Target, the 2,3-diphosphoglycerate-dependent phosphoglycerate mutase from Eubacteriales: MEKVLCMNKKIYLIRHGKIDIGNEKRYLGITDLSLDHEGIAQAKFLKSYFKQIPIEKIFTSPLTRCLQTTKIICEEKKQIFIPIKEFTEINMGIWENKPISYIKKNFPQAYEDRGGNLGSFIPPEGESFNQLASRVLLAFDSIVDRYARNIMIVAHAGVNRVILSYILGLSIEDIFSIQQPYGCVNELICNDANKKWEYKRLI

Starting binder, a 117-residue nanobody (VHH): EVQLVESGGGLVQPGRSLTLSCAASGSTLSGYTVGWYRQAPGKQRELVAAISRRVIHYADSVKGRFTISRDNAKNSIYLQMNSLRPEDTALYYCARFDYGEGSDYYWGQGTQVTVSS

Backbone model:
Amino acid sequence: MEKVLCMNKKIYLIRHGKIDIGNEKRYLGITDLSLDHEGIAQAKFLKSYFKQIPIEKIFTSPLTRCLQTTKIICEEKKQIFIPIKEFTEINMGIWENKPISYIKKNFPQAYEDRGGNLGSFIPPEGESFNQLASRVLLAFDSIVDRYARNIMIVAHAGVNRVILSYILGLSIEDIFSIQQPYGCVNELICNDANKKWEYKRLI
Amino acid sequence: EVQLVESGGGLVQPGRSLTLSCAASGSTLSGYTVGWYRQAPGKQRELVAAISRRVIHYADSVKGRFTISRDNAKNSIYLQMNSLRPEDTALYYCARFDYGEGSDYYWGQGTQVTVSS
């Protein structure tokens, strides 16, 4: 018998802890940075928060910042976690790890094109938010269907924003209206009877 | 464990239609994301369309022309391909996406679609 797979279960959608990107904003996607000291402290707080919350399955982006956050959360649960390549952050291509000011100076037309076409714009050698959304949402929907109890997903701001935009019915063009601070916890509940999602940011 | 068998490929003229079928055996497609990939000669395999219970995705190059569907009772998925173009010529693969189970994907053998005068 195929069960209603998302009724009353909770999905905990988490952004990794803080990383050190220096004093200026950068485009950061698949560049593999580790947690800084504040990020480790954030992950330890999450460890305490989830200590007594039962989770059936734990999934993570395979990038180091997510693996470290997840390893710390799971230290006392004695529970394995499963890396999912589809939850890797958006690939910013040649924009990876470049300051925003560098891109504005050296690729001004591309910078403006992205601002007007967030969903469809593809940085050279990268991917668009529409492409990110497709791989993320297909994986998310399948994982939600496969498990009857609470699940946890540790990922990135971009990944979380495309999931939340889907949940909230927002256009991809509006995903930056969804705030995803380091170490945040989003609680998602699917009421399968009316196919509506409930959303609440817990941290 | 799951076996996927594609059918329905062939030689067609531009502007015509084809329907591809993929039948699964050994395990269910229900609850999994399933999709169609294609590979043209000299190119990398690319996602054409995919479907889960609540989400459908199409590549930009086929959006509006191709329709993916599934029939869980027949353990099958389909790709309706309308307004075919020479650029759609490729070997088309069915896949089941086993996220988080240690396996990447299960693949079929492929079915050839050739669009030419």

The site is largely helical, with the target's nonpolar Leu137, Leu138, Ala139 and Ile143 lying among its charged Glu86, Asp141, Asp145 and Arg146. In the starting nanobody, CDR1 reaches target Leu138, Ser142 and Arg146, CDR2 gathers around target Asp141, and CDR3 spans target Glu86 and the helix bearing Ala139. Residues are numbered sequentially along each chain, not by an antibody convention.

All structures and binding effects are computed predictions, and experiments might show otherwise. Each candidate is made from, and compared with, the best design so far, called the template.

## Candidate 1: H57V

For the H57V variant, predicted binding improves. In CDR2, His57 rests against target Ser134, whereas Val57 also reaches target Leu138, plausibly a good partner for a small nonpolar side chain. Elsewhere, binder Tyr99 gains contact with target Ile84, binder Ser103 forms a hydrogen bond to the backbone of target Lys85, and binder Arg54 loses its salt bridge to target Asp145. This candidate becomes the template.

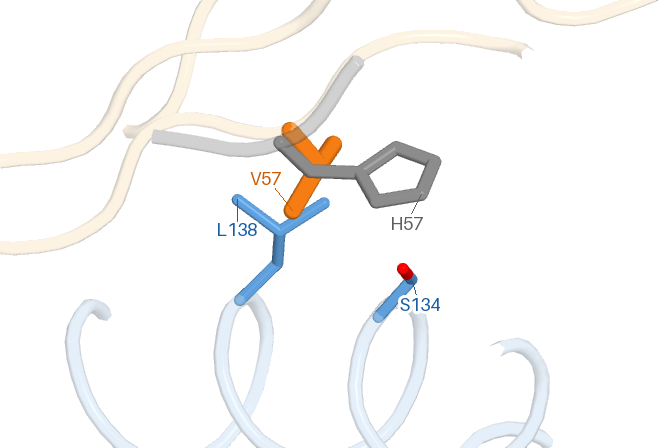
H57V beside target Ser134 and Leu138, with the old side chain in gray, the new one in orange and target residues in blue. Here and below, any dashes link polar atoms that lie close in one sampled model; the discussion ignores those that don't recur across predictions.

## Candidate 2: S52F

If S52F is introduced, the template is expected to remain by far the better binder. Ser52 in CDR2 lies against target Asp141 and hydrogen-bonds to it. The variant cannot be placed reliably on the target, perhaps because phenylalanine removes the hydroxyl and crowds a tight space.

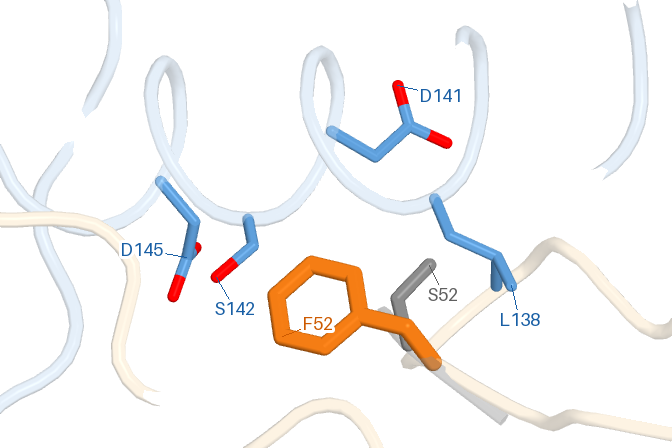
S52F with target Leu138, Asp141, Ser142 and Asp145.

## Candidate 3: T33M

The replacement modeled here is T33M, and it appears to impair binding severely. Thr33 in CDR1 sits against target Leu138, where the longer methionine may not fit. No dependable complex emerges to test that reading, and Thr33 stays.

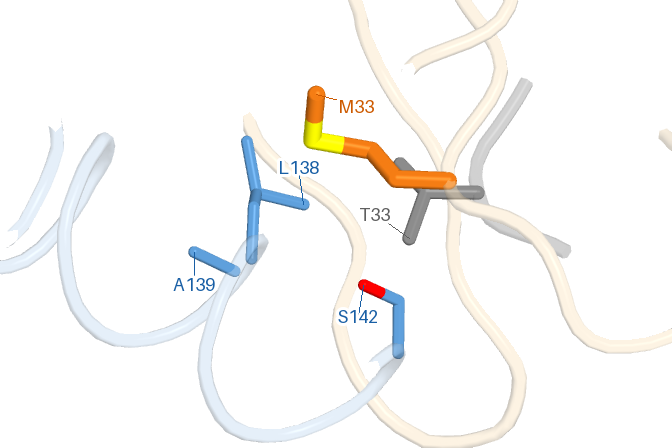
T33M with target Leu138, Ala139 and Ser142.

## Candidate 4: V57Y

Against the template, V57Y is predicted to bind less well. Tyr57 touches target Ser134 and Leu138, as valine does, but CDR3 loses contacts with target Ile84, Lys85 and Glu86. Salt bridges from binder Arg54 to target Asp145 and binder Glu101 to target Arg146 appear without making up the difference. The large ring may shift how the nanobody sits.

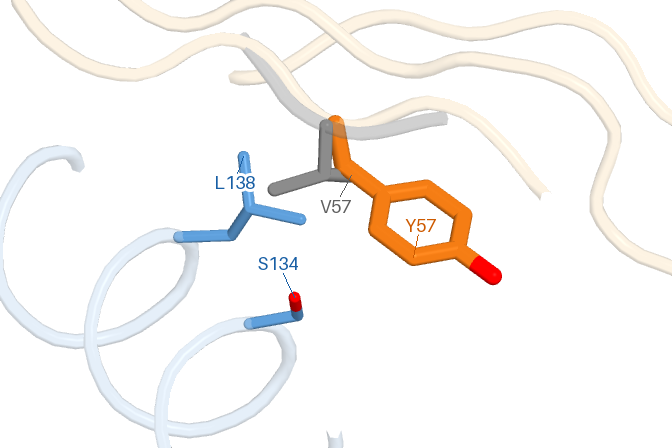
V57Y with target Ser134 and Leu138.

## Candidate 5: R54D

When it comes to R54D, computed binding gets much worse. Arg54 in CDR2 holds target Asp141 through packing, a backbone hydrogen bond and a salt bridge. Aspartate would put a negative charge beside that carboxylate, and repulsion may explain why no convincing bound arrangement is found.

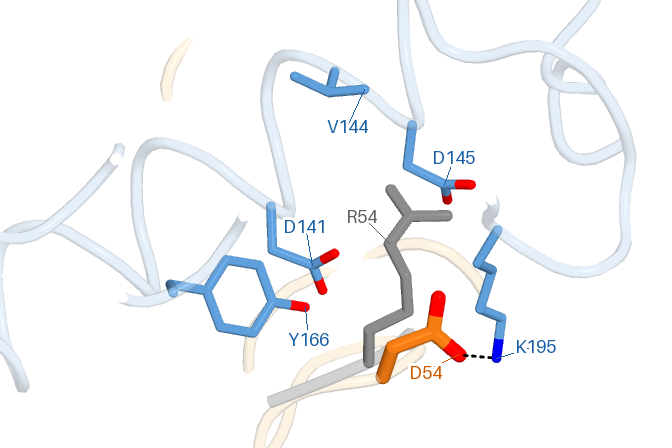
R54D with target Asp141, Val144, Asp145, Tyr166 and Lys195.

## Candidate 6: Y32F

For the Y32F variant, predicted binding is essentially unchanged. The CDR1 ring still lies against target Arg146 but no longer hydrogen-bonds to it, and binder Ser103 loses its bonds to target Lys85 and Glu86. The tyrosine hydroxyl seems to contribute little overall. The template keeps Tyr32.

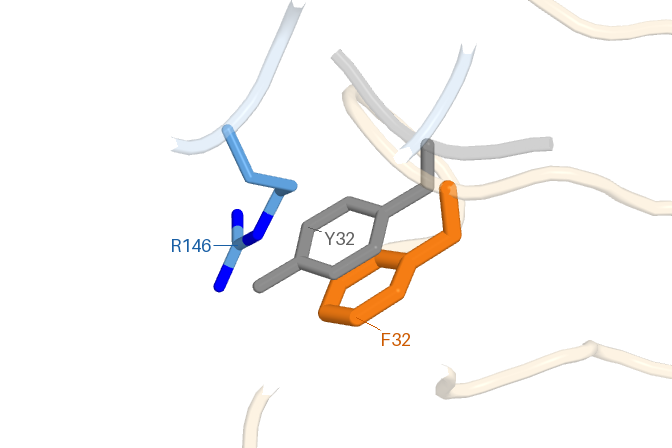
Y32F with target Arg146.

## Candidate 7: Y99Q

If Y99Q is made, the template is predicted to be much the stronger binder. Tyr99 in CDR3 nestles among target Ile84, Glu86, Leu138, Ala139, Ser142 and Ile143. Polar, flexible glutamine probably cannot cover this largely nonpolar patch as a ring does, though its own contacts are too uncertain to describe.

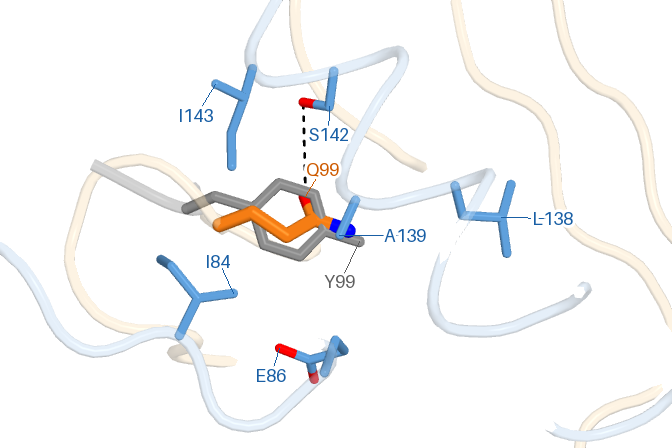
Y99Q with target Ile84, Glu86, Leu138, Ala139, Ser142 and Ile143.

## Candidate 8: Y99K+G102R

Modeled next is Y99K+G102R, which appears to weaken binding greatly and yields no trustworthy complex. Lysine takes away the ring at binder position 99, while arginine adds bulk and charge where CDR3 Gly102 only grazes target Ile82, Pro83 and Ile84. Either replacement, or both, could be responsible.

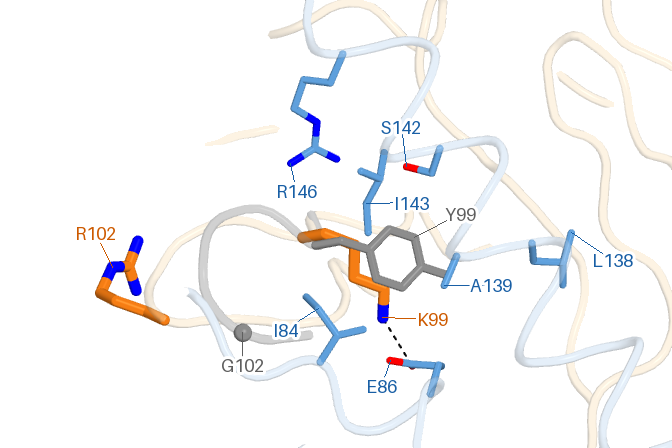
Y99K+G102R with target residues including Ile84, Glu86, Ile143 and Arg146.

## Candidate 9: Y99R

Relative to the template, Y99R is computed to be far worse. Arginine could in principle pair with target Glu86, but the variant has no well-defined position on the target. Burying a charge where the tyrosine ring meets target Ile84, Ala139 and Ile143 is probably too costly.

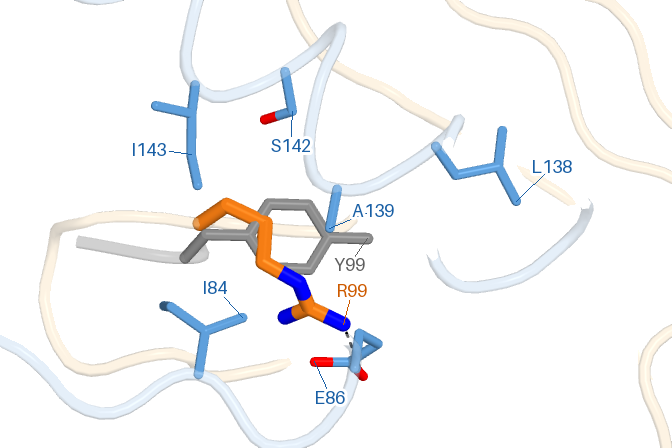
Y99R with target Ile84, Glu86, Leu138, Ala139, Ser142 and Ile143.

## Candidate 10: V57H+Y99F

As for V57H+Y99F, predicted binding declines. His57 keeps valine's partners and adds a hydrogen bond to target Ser134. Phe99 loses target Ile84 and Ile143 while gaining a backbone hydrogen bond to target Arg146, and binder Ser103 no longer bonds to target Lys85 or Glu86. Candidate 1 suggests that restoring histidine carries a cost, but the effect of Phe99 cannot be separated here.

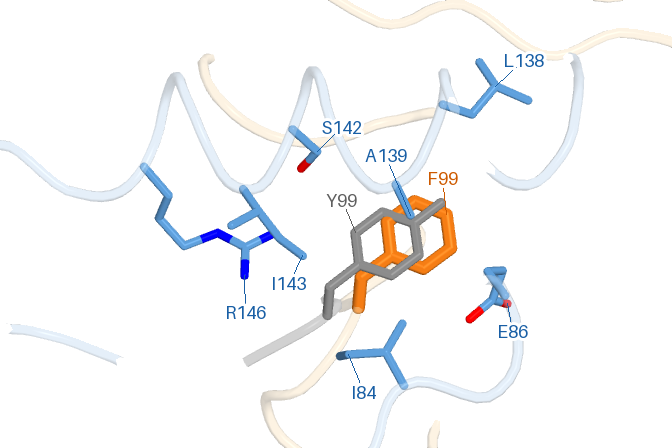
The Y99F replacement with target residues including Ile84, Glu86, Ile143 and Arg146.

## Candidate 11: Y32N+S52R

For the Y32N+S52R variant, binding is expected to deteriorate sharply. Asn32 removes the CDR1 ring that lies against target Arg146, and Arg52 replaces the small serine bonded to target Asp141. No reliable structure results. Crowding at binder position 52, despite the complementary charge, would agree with S52F, although the pair does not isolate it.

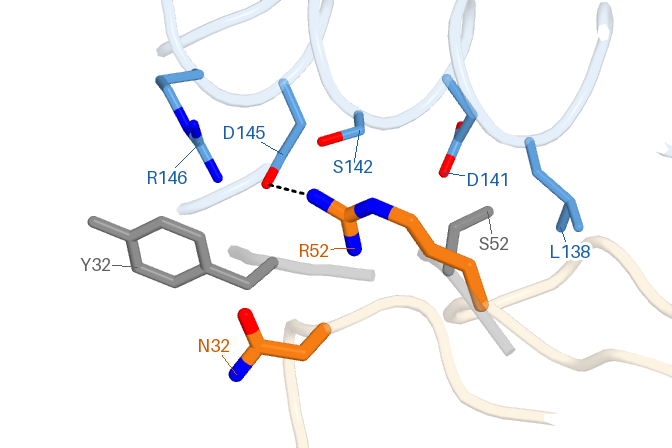
Y32N+S52R with target Leu138, Asp141, Ser142, Asp145 and Arg146.

## Candidate 12: V57D

If V57D goes ahead, the template is predicted to outperform the variant by a wide margin. Valine's contacts with target Ser134 and Leu138 give way to an uncertain binding mode. A carboxylate beside leucine would probably shed water without finding a compensating charge.

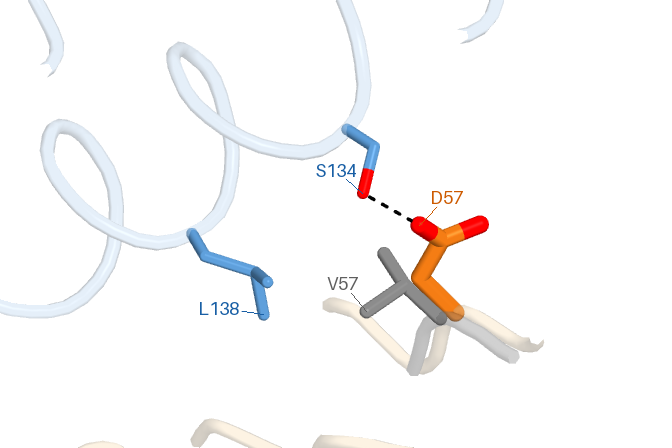
V57D with target Ser134 and Leu138.

## Candidate 13: Y99G

The modeled change is Y99G, and it appears to damage binding heavily, leaving no credible complex. Glycine offers no side chain to the patch around target Ala139 and Ile143 and may also loosen CDR3. Together with the glutamine and arginine variants, this suggests that the ring itself matters.

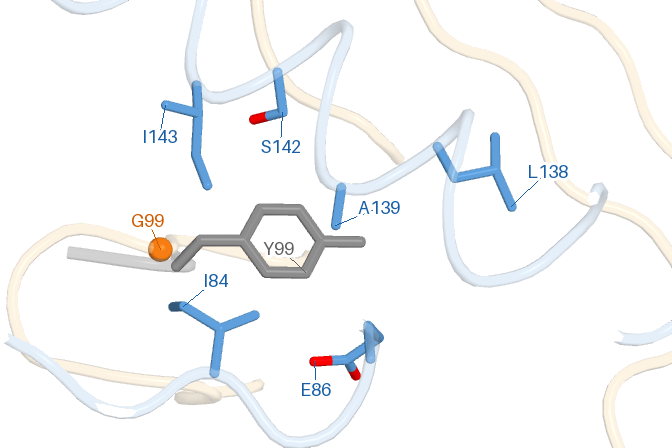
Y99G with target Ile84, Glu86, Leu138, Ala139, Ser142 and Ile143.

## Candidate 14: V57T

Compared with the template, V57T gives weaker predicted binding. Threonine keeps the contacts with target Ser134 and Leu138 and hydrogen-bonds to the serine. Binder Glu101 gains a salt bridge to target Arg146, while binder Ser103 loses its bonds to target Lys85 and Glu86. Because threonine and valine are so similar in shape, the result points to a preference for nonpolar character.

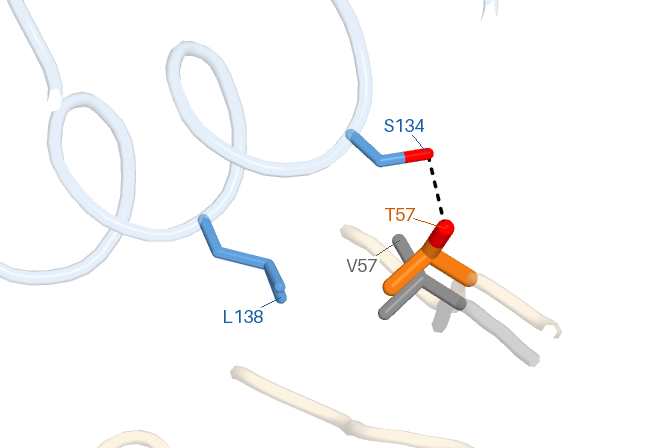
V57T with target Ser134 and Leu138.

## Candidate 15: T33V+V57H

With T33V+V57H, modeled binding gets worse. Val33 touches target Leu138 as threonine does, while His57 hydrogen-bonds to target Ser134 but loses that leucine, as do binder Ala50 and Tyr99. Binder Gly31 gains a backbone hydrogen bond to target Ser142, and binder Ser103 loses its bond to target Lys85. Thinner coverage of the leucine may contribute, but the share due to T33V is unknown. The template still carries only H57V.

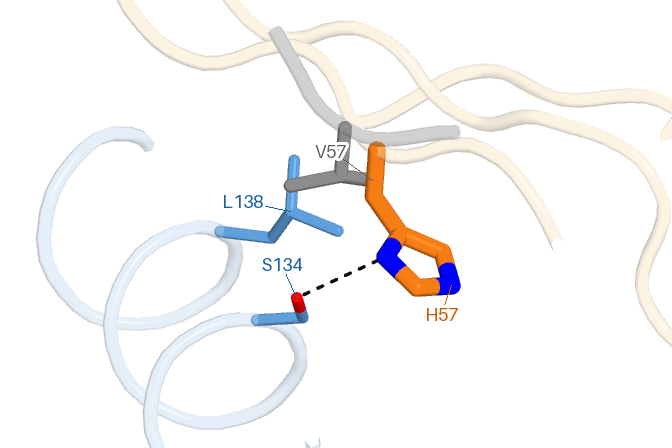
The V57H replacement with target Ser134 and Leu138.

## Candidate 16: E101F+D104R

For the E101F+D104R variant, predicted binding improves greatly. Neither original CDR3 residue has a stable target contact; afterward, Phe101 merely brushes target Ile82 and Arg104 still has no steady partner. Binder Thr33 gains a hydrogen bond to target Ser142 and binder Tyr105 settles against target Glu86, while binder Val55 and Tyr99 lose contact with target Leu138.

These contacts do not readily explain so large a gain. Removing two negative charges and adding a positive one may suit the site's acidic residues, or the loop may adopt a better shape. Neither replacement can be credited alone, and both enter the template.

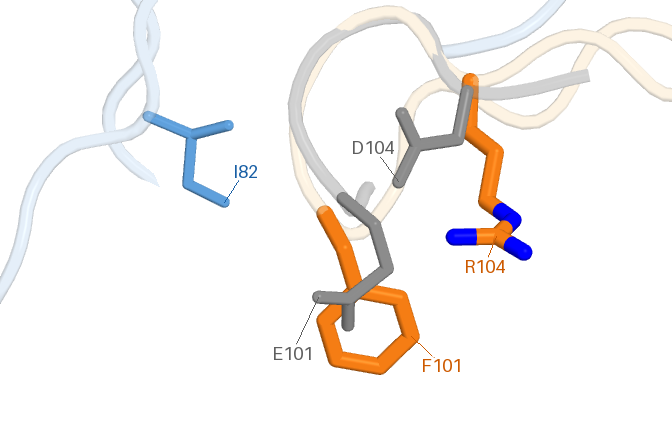
E101F+D104R with target Ile82.

## Candidate 17: V55K

If V55K is introduced, the template is expected to be far the better binder. Val55 in CDR2 fits against target Leu137, Asp141 and Tyr166. Lysine keeps the leucine and tyrosine but loses the aspartate, despite their opposite charges. Binder Arg54 trades a salt bridge with target Asp192 for one with Asp145, and binder Thr33 loses its bond to target Ser142. A long, charged side chain seems poorly suited to this partly nonpolar spot.

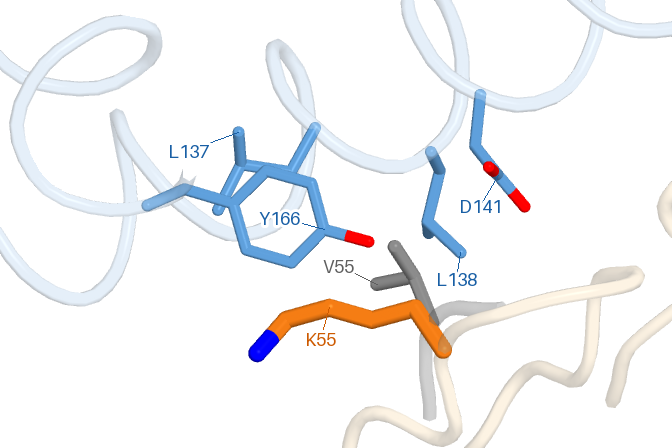
V55K with target Leu137, Leu138, Asp141 and Tyr166.

## Candidate 18: Y99F

Modeled on its own, Y99F appears to enhance binding. Phe99 keeps tyrosine's contacts with target Ile84, Glu86, Ala139, Ser142 and Ile143, while binder Tyr32 no longer rests against target Arg146. The contacts leave the gain unexplained, although a ring without a hydroxyl may be easier to bury. Unlike in candidate 10, Phe99 is accompanied here by Val57, Phe101 and Arg104, and it is retained.

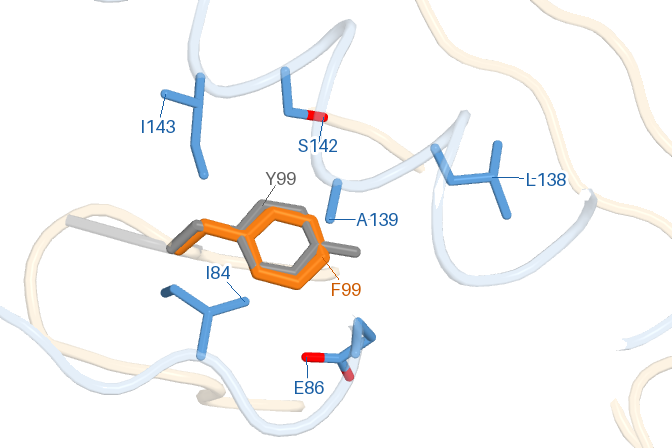
Y99F with target Ile84, Glu86, Leu138, Ala139, Ser142 and Ile143.

## What the predictions favor

The best design overall is H57V+Y99F+E101F+D104R. It is predicted to bind far better than the starting nanobody, and its interface is modeled with confidence.

Final sequence: EVQLVESGGGLVQPGRSLTLSCAASGSTLSGYTVGWYRQAPGKQRELVAAISRRVIVYADSVKGRFTISRDNAKNSIYLQMNSLRPEDTALYYCARFDFGFGSRYYWGQGTQVTVSS

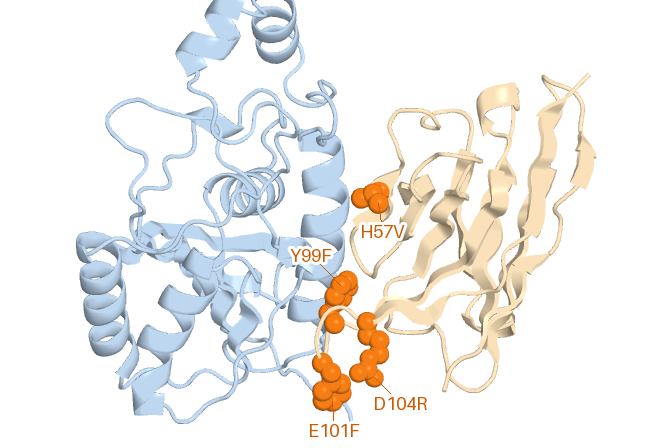
The whole final complex, with the target in pale blue, the binder in pale orange and side chains that differ from the start as orange spheres.

The predictions favor a binder that surrounds the target's Asp141 and Asp145 with polar partners and covers the neighboring nonpolar surface closely. In CDR2, small Ser52 and positive Arg54 engage Asp141, while Arg53, which is not varied, pairs with Asp145. Compact, nonpolar Val55 meets target Leu137 and Tyr166, and binder Thr33, Ala50 and Val57 cover target Leu138.

In CDR3, they favor an aromatic ring at position 99, with phenylalanine preferred in the final background, against target Ile84, Ala139 and Ile143. Binder Ser103 and Tyr105 hold target Lys85 and Glu86, and binder Asp98 pairs with target Arg146, although none of these is tested by replacement. Binder Phe101 and Arg104 are favored as a pair over the original acidic residues, despite making little direct contact.

The binder changes to avoid, by these predictions, are bulky or long side chains at 33 and 52, a negative charge at 54, lysine at 55, polar or large residues at 57, and loss of the ring at 99.